Antibody Fv designs against small ribosomal subunit protein bS6

A tyrosine in a loop of the target, small ribosomal subunit protein bS6 from Eubacteriales, marked a site formed mostly by hydrophobic and charged residues on β-strands. All structures were computed, and effects on binding were inferred from those models rather than measured.

Target sequence: MANQYQLITVLNPANGEEAVNSLIESIKSKIESGATIDALDNLGTKHLAYEINDQREGLYLKVVYTADSEFPKEIERVLNITDGVLRYLTVRVSE

Starting design: VH: QVQLVQSGAEVKKPGSSVKVSCKASGGKFSKSFFGWVRQAPGQGLEWMGVIWPFLGLLDYPQRFQGRVTITADESTATAYMELRSLRSDDTAVYYCARGNDWLLDAGASAYWGQGTLVTVSS VL: DIQMTQSPSSLSASVGDRVTITCRASDMITYLVNWYQHKPGEAPKLLIYSSYKLHTGVPSRFSGSGSGTDFTLTINNLQPEDFATYYCQQASFLPYSFGGGTKVEIK

Structure prediction before any mutation:
């Protein structure tokens, strides 16, 4: 059964605009391999409320996608090993 | 369920600052955003900023940049909003707001504090 | 930043009426538009989230729709408790922003 999910990632912007844009495209491609992207929003670089991995800024990427219930685990596994991903949170869109 | 209880009303002089607290109960404190919204007399609702403790998100509208500081203390489950360099047009009711745990990304504020009146007069 | 232009700014209606409130975004946004009801002396109350989804406990006479730049809140069979001010809010981009509000008054 397909469900809609929202993924918010906090990406490390320190390696410059081209590097972070490449990371965004990589994440998009990995999600598209098993899901339909319903929305993808680059929320821009924001000041962090606290340091994450010595970073004071993070780029926030919001992706809404539709996939089978097992797919979010696969994407999270990939994110856990992807350089430049500081944080992420997946929420099933429901009521 | 989630409840948000704000600190009491304050009367302030121009040029001073105010810090409003918002104590949360229920839910997972850090997993949702906290927003601050105000309404001046005769005006509409106005976002002042958001904090999302788990994700480290902190964002302010440009008109408040430099004057507002929003923080969160997980150990006391309390969010704070400090507004500095107060002017008379900062007189307003200030609300804290919080998202649902399952609607974090919708940016929808399902829970609201009771509001805190801040009056700025000479 | 995204501006939300809400119309009308006020309207007068009778119990039983159908009223329609619109919001227009200054640029294309996603379906992440929320609607709130606000009465004097009370905190705002979430009615509709994600453009069309009814929040728990909200009567089914409230509905929402829209996409792109144009979003609508509809109240069918207006009841005495529905006289309030209504706000749209976009959550597609930070900072979030509210529309200017629509005051629904008894005719």
């Amino acid at each position: 059964m397909a469900n809609q999910y929202q993924l918010i990632t906090v990406l490390n912007p320190a390696n410059g605009e081209e590097a972070v844009n490449s990371l965004i495209e990589s994440i998009k491609s990995k999600i598209e391999s098993g899901a339909t992207i319903d929305a993808l929003d680059n929320l821009g670089t924001k000041h962090l409320a606290y340091e994450i991995n010595d970073q004071r800024e993070g780029l926030y990427l919001k992706v809404v996608y539709t996939a089978d219930s097992e797919f979010p685990k696969e994407i999270e596994r990939v994110l856990n090993i992807t350089d430049g991903v500081l944080r992420y949170l997946t929420v099933r869109v429901s009521e | 369920q989630v409840q948000l209880v704000q600190s009491g009303a304050e009367v302030k002089k121009p040029g001073s600052s105010v810090k409003v607290s918002c104590k949360a109960s229920g839910g997972k404190f850090s997993k949702s955003f906290f927003g601050w919204v105000r309404q001046a007399p005769g005006q509409g609702l106005e976002w002042m900023g958001v904090i999302w403790p788990f994700l480290g998100l902190l964002d302010y509208p440009q008109r408040f940049q430099g004057r507002v500081t929003i923080t969160a203390d997980e150990s006391t489950a309390t969010a704070y909003m400090e507004l500095r360099s107060l002017r008379s047009d900062d007189t307003a009711v200030y609300y804290c707001a919080r998202g649902n745990d399952w609607l974090l990304d919708a940016g929808a504020s399902a829970y609201w504090g009771q509001g805190t009146l801040v009056t700025v007069s000479s | 930043d995204i501006q939300m232009t809400q119309s009308p700014s006020s309207l007068s209606a009778s119990v039983g009426d159908r009223v329609t409130i619109t919001c227009r975004a200054s640029d294309m946004i996603t379906y992440l538009v929320n609607w709130y009801q606000h009465k004097p002396g009370e905190a705002p109350k979430l009615l509709i989230y994600s453009s069309y989804k009814l929040h728990t406990g909200v009567p089914s006479r409230f509905s929402g729709s829209g996409s792109g730049t144009d979003f609508t809140l509809t109240i069918n069979n207006l009841q005495p408790e529905d006289f309030a001010t209504y706000y749209c809010q976009q959550a597609s981009f930070l900072p979030y922003s509210f529309g200017g509000g629509t005051k629904v008054e008894i005719k």

Residues are numbered sequentially along each chain; antibody residues are labelled heavy-chain or light-chain, and all others belong to the target. Initially, the backbone of heavy-chain CDR-H2 hydrogen-bonded to that tyrosine, Y50, and to A49 and Y60, while its side chains covered I8, V10 and L89. CDR-H3 reached Q6 and V91, and the light chain met K46 and K62.

Trial 1. Heavy-chain F54G with L55E was expected to weaken binding greatly relative to the starting design. Both original side chains had rested on L89, and heavy-chain L55 also on I8 and V10. The variant could not be placed reliably. Losing a ring and putting a carboxylate against hydrophobic residues could each have contributed.

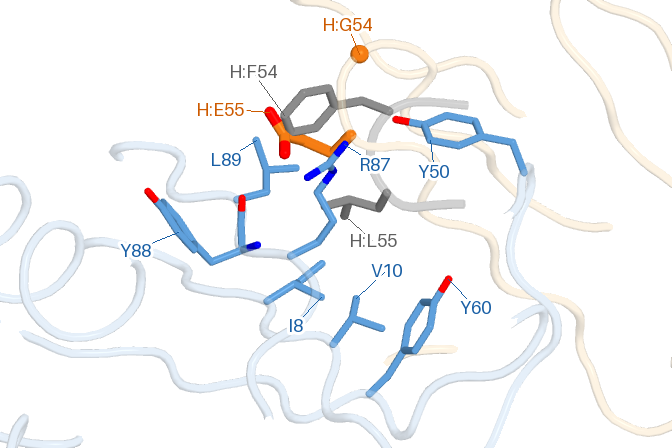
Heavy-chain F54G and L55E near I8, V10, Y50 and L89, with old side chains gray, new ones orange and target residues blue. Dashes in these pictures mark polar contacts in a single prediction; the text goes by what most predictions agree on, which may be fewer bonds.

Trial 2. Introducing heavy-chain A106T and light-chain Y49E was predicted to lower binding. Heavy-chain A106 had only grazed Q6, and light-chain Y49, a framework residue, had grazed S94 and E95. No dependable model of the complex emerged. Repulsion between the new glutamate and E95 was possible, but the two replacements could not be separated.

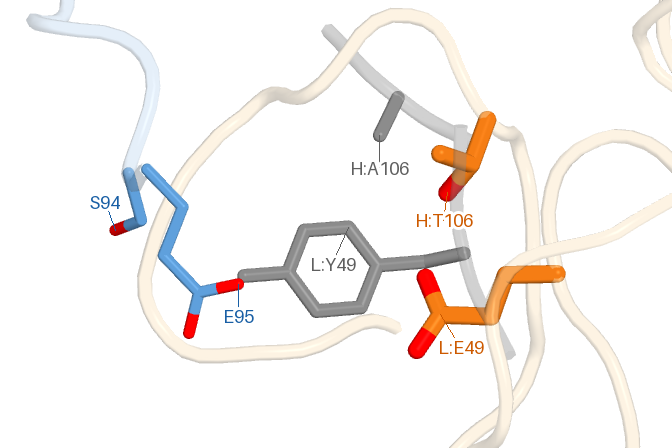
Heavy-chain A106T and light-chain Y49E, with S94 and E95.

Trial 3. Predicted binding with heavy-chain L55P worsened sharply, and the antibody's position was uncertain. The leucine had covered I8, V10 and L89 and formed a backbone hydrogen bond to Y60. Proline has less reach and restricts the backbone, so it probably compromised both packing and loop shape.

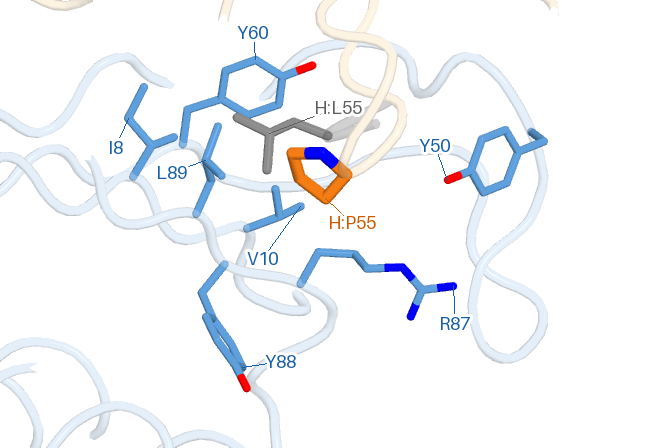
Heavy-chain L55P near I8, V10, Y60 and L89.

Trial 4. Heavy-chain G56A with light-chain S92H was expected to improve binding, and the pair became the best design so far. The alanine kept the glycine's backbone hydrogen bonds to A49 and Y60 and added packing against L48 and Y50. The histidine brushed only D41, whereas the serine had also brushed L43 and K62, and heavy-chain D105 lost its backbone hydrogen bond to Q6. The added methyl group was a plausible source of the gain, although it was not tested alone.

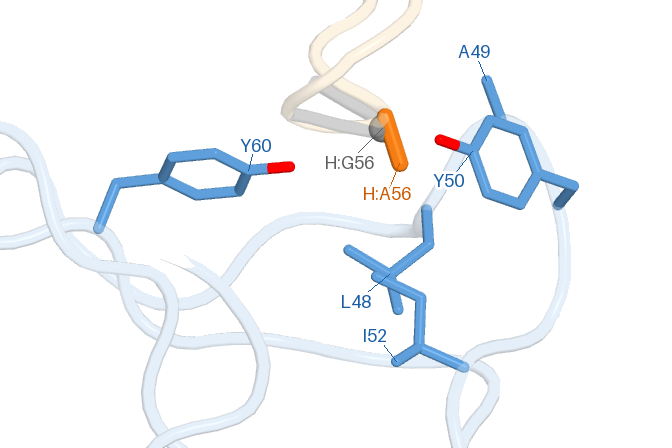
Heavy-chain G56A with L48, A49, Y50, I52 and Y60.

Trial 5. Introducing light-chain T30I and H92R was predicted to raise binding, and both were carried forward. The isoleucine lightly touched D38 and A39, where the threonine had made no lasting contact. The arginine turned a marginal contact with D41 into packing and a salt bridge, and its backbone hydrogen-bonded to K62. Charge pairing offered the likelier explanation, though this trial could not apportion the credit.

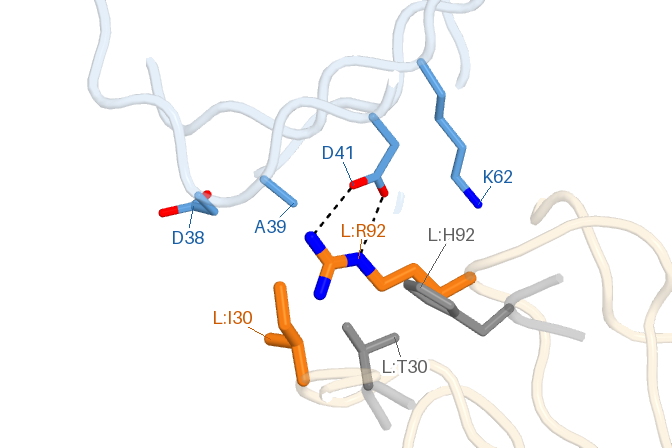
Light-chain H92R and T30I with D38, A39, D41 and K62.

Trial 6. Predicted binding with heavy-chain L58V and L104T held about level, and neither was kept. The shorter valine reduced packing on A49 to a light touch, and heavy-chain L55 lost a contact it had acquired with Y88. Leucine and threonine at heavy-chain 104 both just grazed V91. Both positions appeared to tolerate smaller side chains.

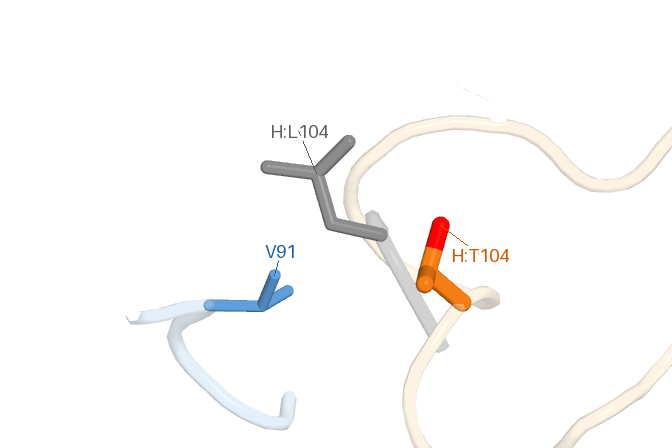
Heavy-chain L104T beside V91, with the old binder overlaid on the new pose.

Trial 7. Heavy-chain L55G was expected to weaken binding and was discarded. Glycine preserved the backbone hydrogen bond to Y60 but gave up the packing on I8, V10, Y88 and L89. Heavy-chain F54 also left L89, while heavy-chain W52 gained contact with Y60. The result suggested that the leucine side chain itself mattered, by covering this hydrophobic patch.

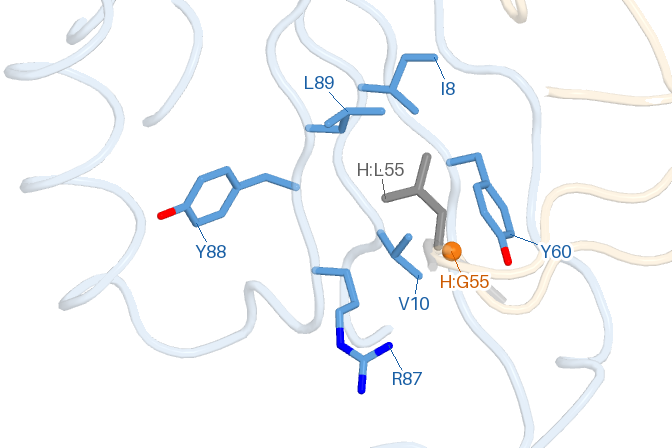
Heavy-chain L55G near I8, V10, Y60, Y88 and L89.

Trial 8. Introducing heavy-chain D59Y and light-chain F93T was predicted to leave binding essentially intact, and neither was adopted. The aspartate's salt bridge with K46 and the phenylalanine's faint contact with D41 disappeared, with no stable contacts from the new residues. The salt bridge seemed dispensable, perhaps because exposed ion pairs gain little over interacting with water.

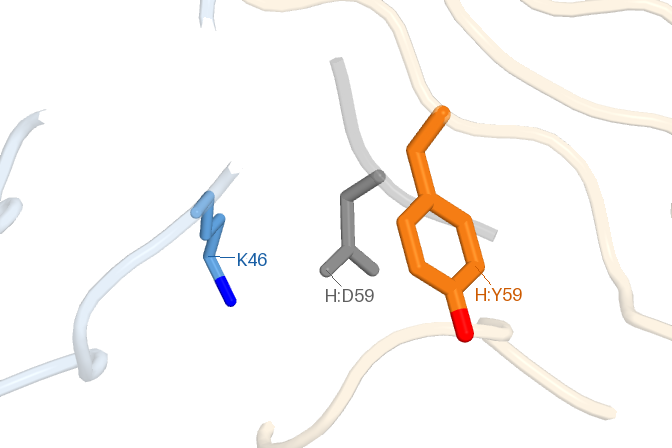
Heavy-chain D59Y beside K46.

Trial 9. Predicted binding with heavy-chain L55P, now made in the best design so far, again worsened greatly. This time the model showed proline retaining the backbone hydrogen bond to Y60 but none of the leucine's packing. Light-chain Y31 lost a hydrogen bond to Q4, and new packing of heavy-chain I51 on A49 and heavy-chain D59 on K46 did not compensate. Proline cost more than glycine, possibly because it also strained the loop.

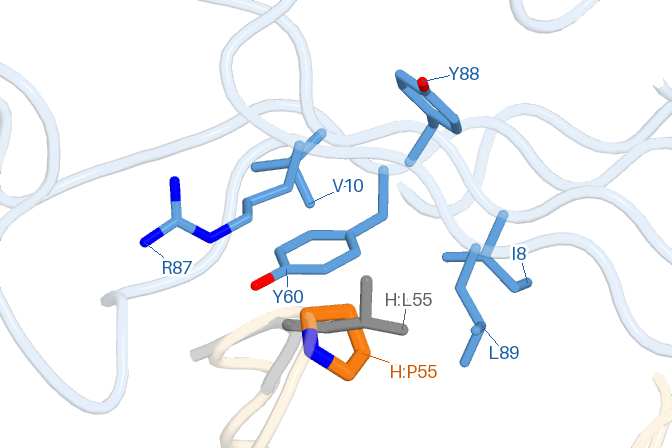
Heavy-chain L55P with I8, V10, Y60, Y88 and L89.

Trial 10. Heavy-chain L55S with L57V was expected to weaken binding severely, and no trustworthy arrangement of the complex was obtained. Heavy-chain L57 had lain against K46 and Y60, which a shorter valine might not reach. A small, polar serine was probably poor cover for the patch around I8, consistent with the other replacements of heavy-chain L55, but its share of the loss was unknown.

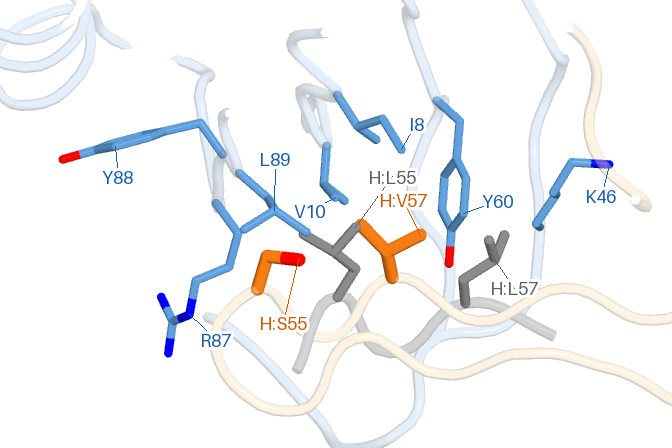
Heavy-chain L55S and L57V near I8, V10, K46, Y60 and L89.

Trial 11. Introducing heavy-chain A56I and L104R was predicted to lower binding substantially. The isoleucine kept the alanine's contacts and extended its packing to A49, I52 and R87, while the arginine lay against R92 instead of grazing V91. However, heavy-chain P53 and F54 lost their backbone hydrogen bonds to Y50, and the latter left R87. The branched side chain may have displaced the loop, or the two arginines may have repelled each other.

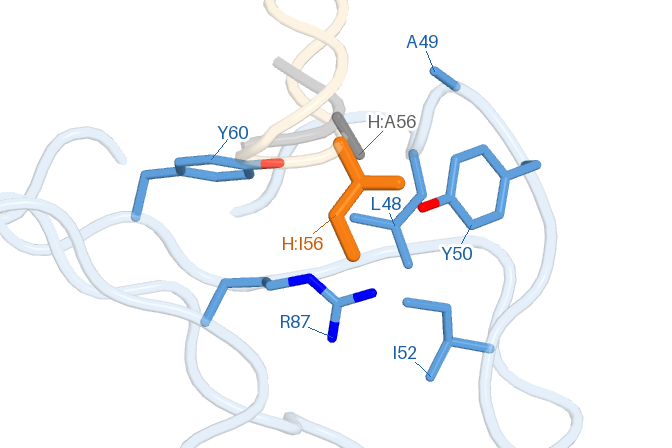
Heavy-chain A56I with L48, A49, Y50, I52 and R87.

Trial 12. Predicted binding with heavy-chain F54M and L103H was roughly unchanged, and the pair was set aside. Methionine only skimmed Y50, R87 and L89, losing the phenylalanine's packing and backbone hydrogen bond. Histidine packed on E95, whereas the leucine had grazed V91 and R92, and heavy-chain D105 and light-chain K53 gained contacts with V93. Gains at the target's C-terminus may have offset the losses.

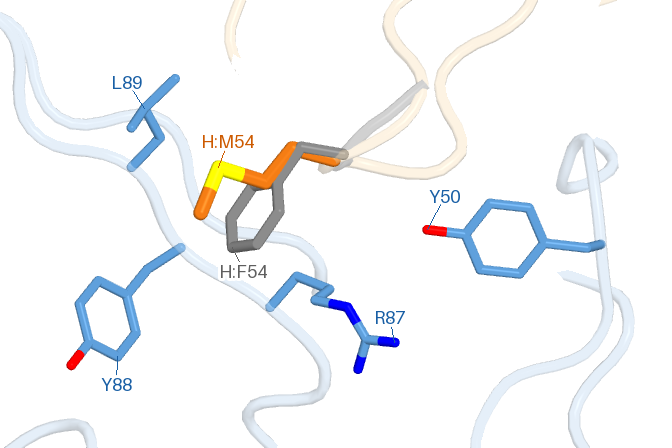
Heavy-chain F54M with Y50, R87, Y88 and L89.

Trial 13. Heavy-chain P53L was expected to improve binding and was retained. Both residues made the same backbone hydrogen bond to Y50, so local contacts did not explain the gain. New packing appeared elsewhere: heavy-chain D59 on K46, heavy-chain D105 on V93 and light-chain K53 on E95. Removing proline may have let the antibody settle differently.

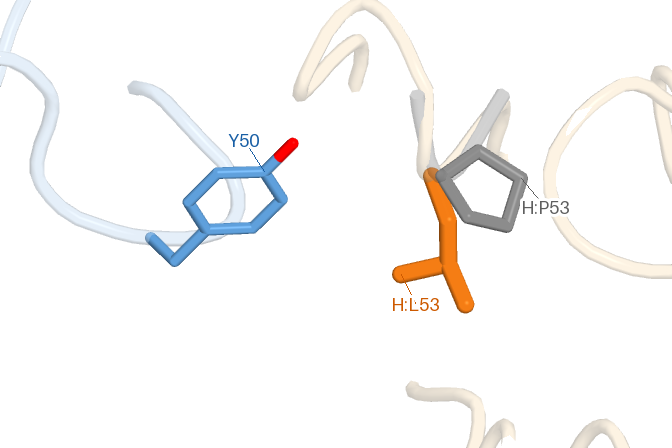
Heavy-chain P53L beside Y50.

Trial 14. Introducing heavy-chain S30R was predicted to raise binding, and it joined the best design so far. The serine in CDR-H1 had made no consistent contact, whereas the longer arginine hydrogen-bonded to Y50. That bond apparently outweighed both the nearby positive charge of R87 and the loss of the backbone hydrogen bond from heavy-chain F54 to Y50.

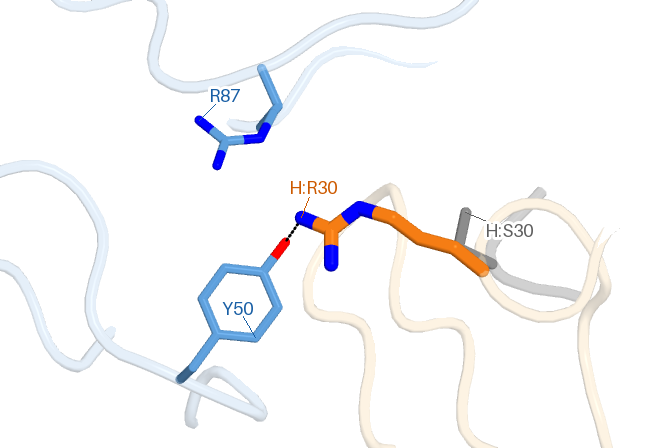
Heavy-chain S30R with Y50 and R87.

Trial 15. Predicted binding with light-chain R92S, a return to the starting residue, worsened greatly. The salt bridge with D41 and the backbone hydrogen bond to K62 gave way to a faint touch on K62. Heavy-chain packing on Y88, K46 and V93 also diminished. This single replacement isolated the arginine's value and suggested that it helped seat the whole antibody.

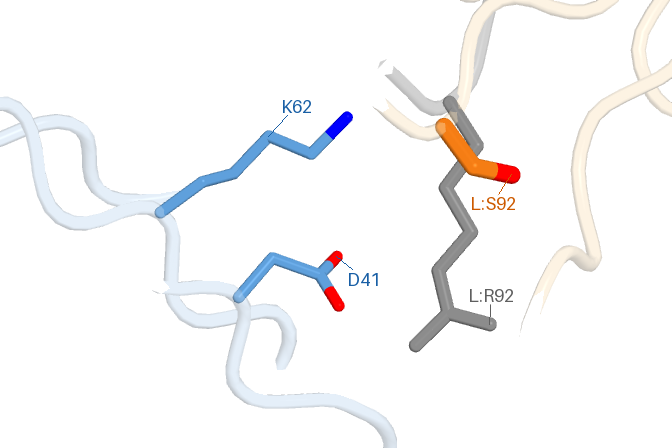
Light-chain R92S with D41 and K62.

Trial 16. Heavy-chain W52Y was expected to leave binding about as it was and was not adopted. The smaller ring kept L89 but lost I8; heavy-chain L55 left Y88, and light-chain R92 lost its hydrogen bond to K62. Heavy-chain F54 regained its bond to Y50 and its packing on R87, perhaps balancing these losses.

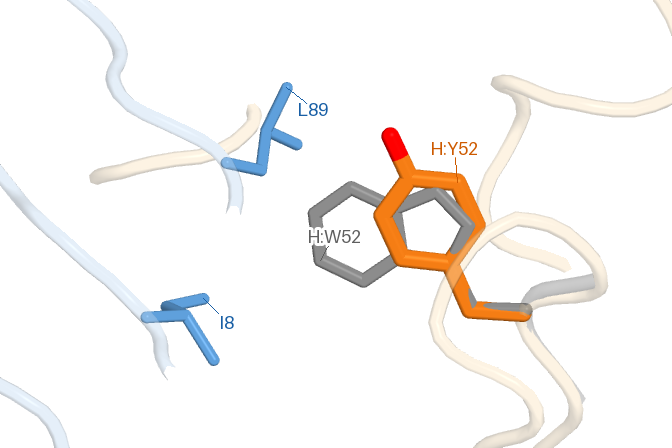
Heavy-chain W52Y with I8 and L89.

The best design overall came from trial 14 and carried heavy-chain S30R, P53L and G56A with light-chain T30I and S92R. Its interface was modelled with confidence, and its predicted binding was far better than that of the starting design.

Final design: VH: QVQLVQSGAEVKKPGSSVKVSCKASGGKFRKSFFGWVRQAPGQGLEWMGVIWLFLALLDYPQRFQGRVTITADESTATAYMELRSLRSDDTAVYYCARGNDWLLDAGASAYWGQGTLVTVSS VL: DIQMTQSPSSLSASVGDRVTITCRASDMIIYLVNWYQHKPGEAPKLLIYSSYKLHTGVPSRFSGSGSGTDFTLTINNLQPEDFATYYCQQARFLPYSFGGGTKVEIK

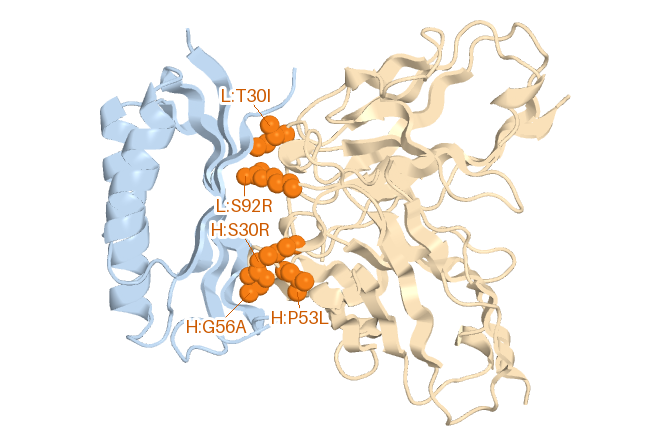
The final complex, with the target pale blue, the binder pale orange and side chains that differ from the start as orange spheres.

The predictions favored two anchors: leucine at heavy-chain 55 over I8, V10, Y88 and L89, and arginine at light-chain 92 paired with D41. Around Y50 they favored arginine at heavy-chain 30, leucine at 53 and, less certainly, alanine at 56, with the CDR-H2 backbone bonded to A49, Y50 and Y60. Heavy-chain 52 accepted either tryptophan or tyrosine, and the salt bridge to K46 appeared optional. The predictions argued against small, polar or proline residues at heavy-chain 55 and against serine at light-chain 92. Bulk at heavy-chain 56, positive charge beside the target's R92 and negative charge beside E95 also looked unfavorable, although each was tested only alongside another replacement.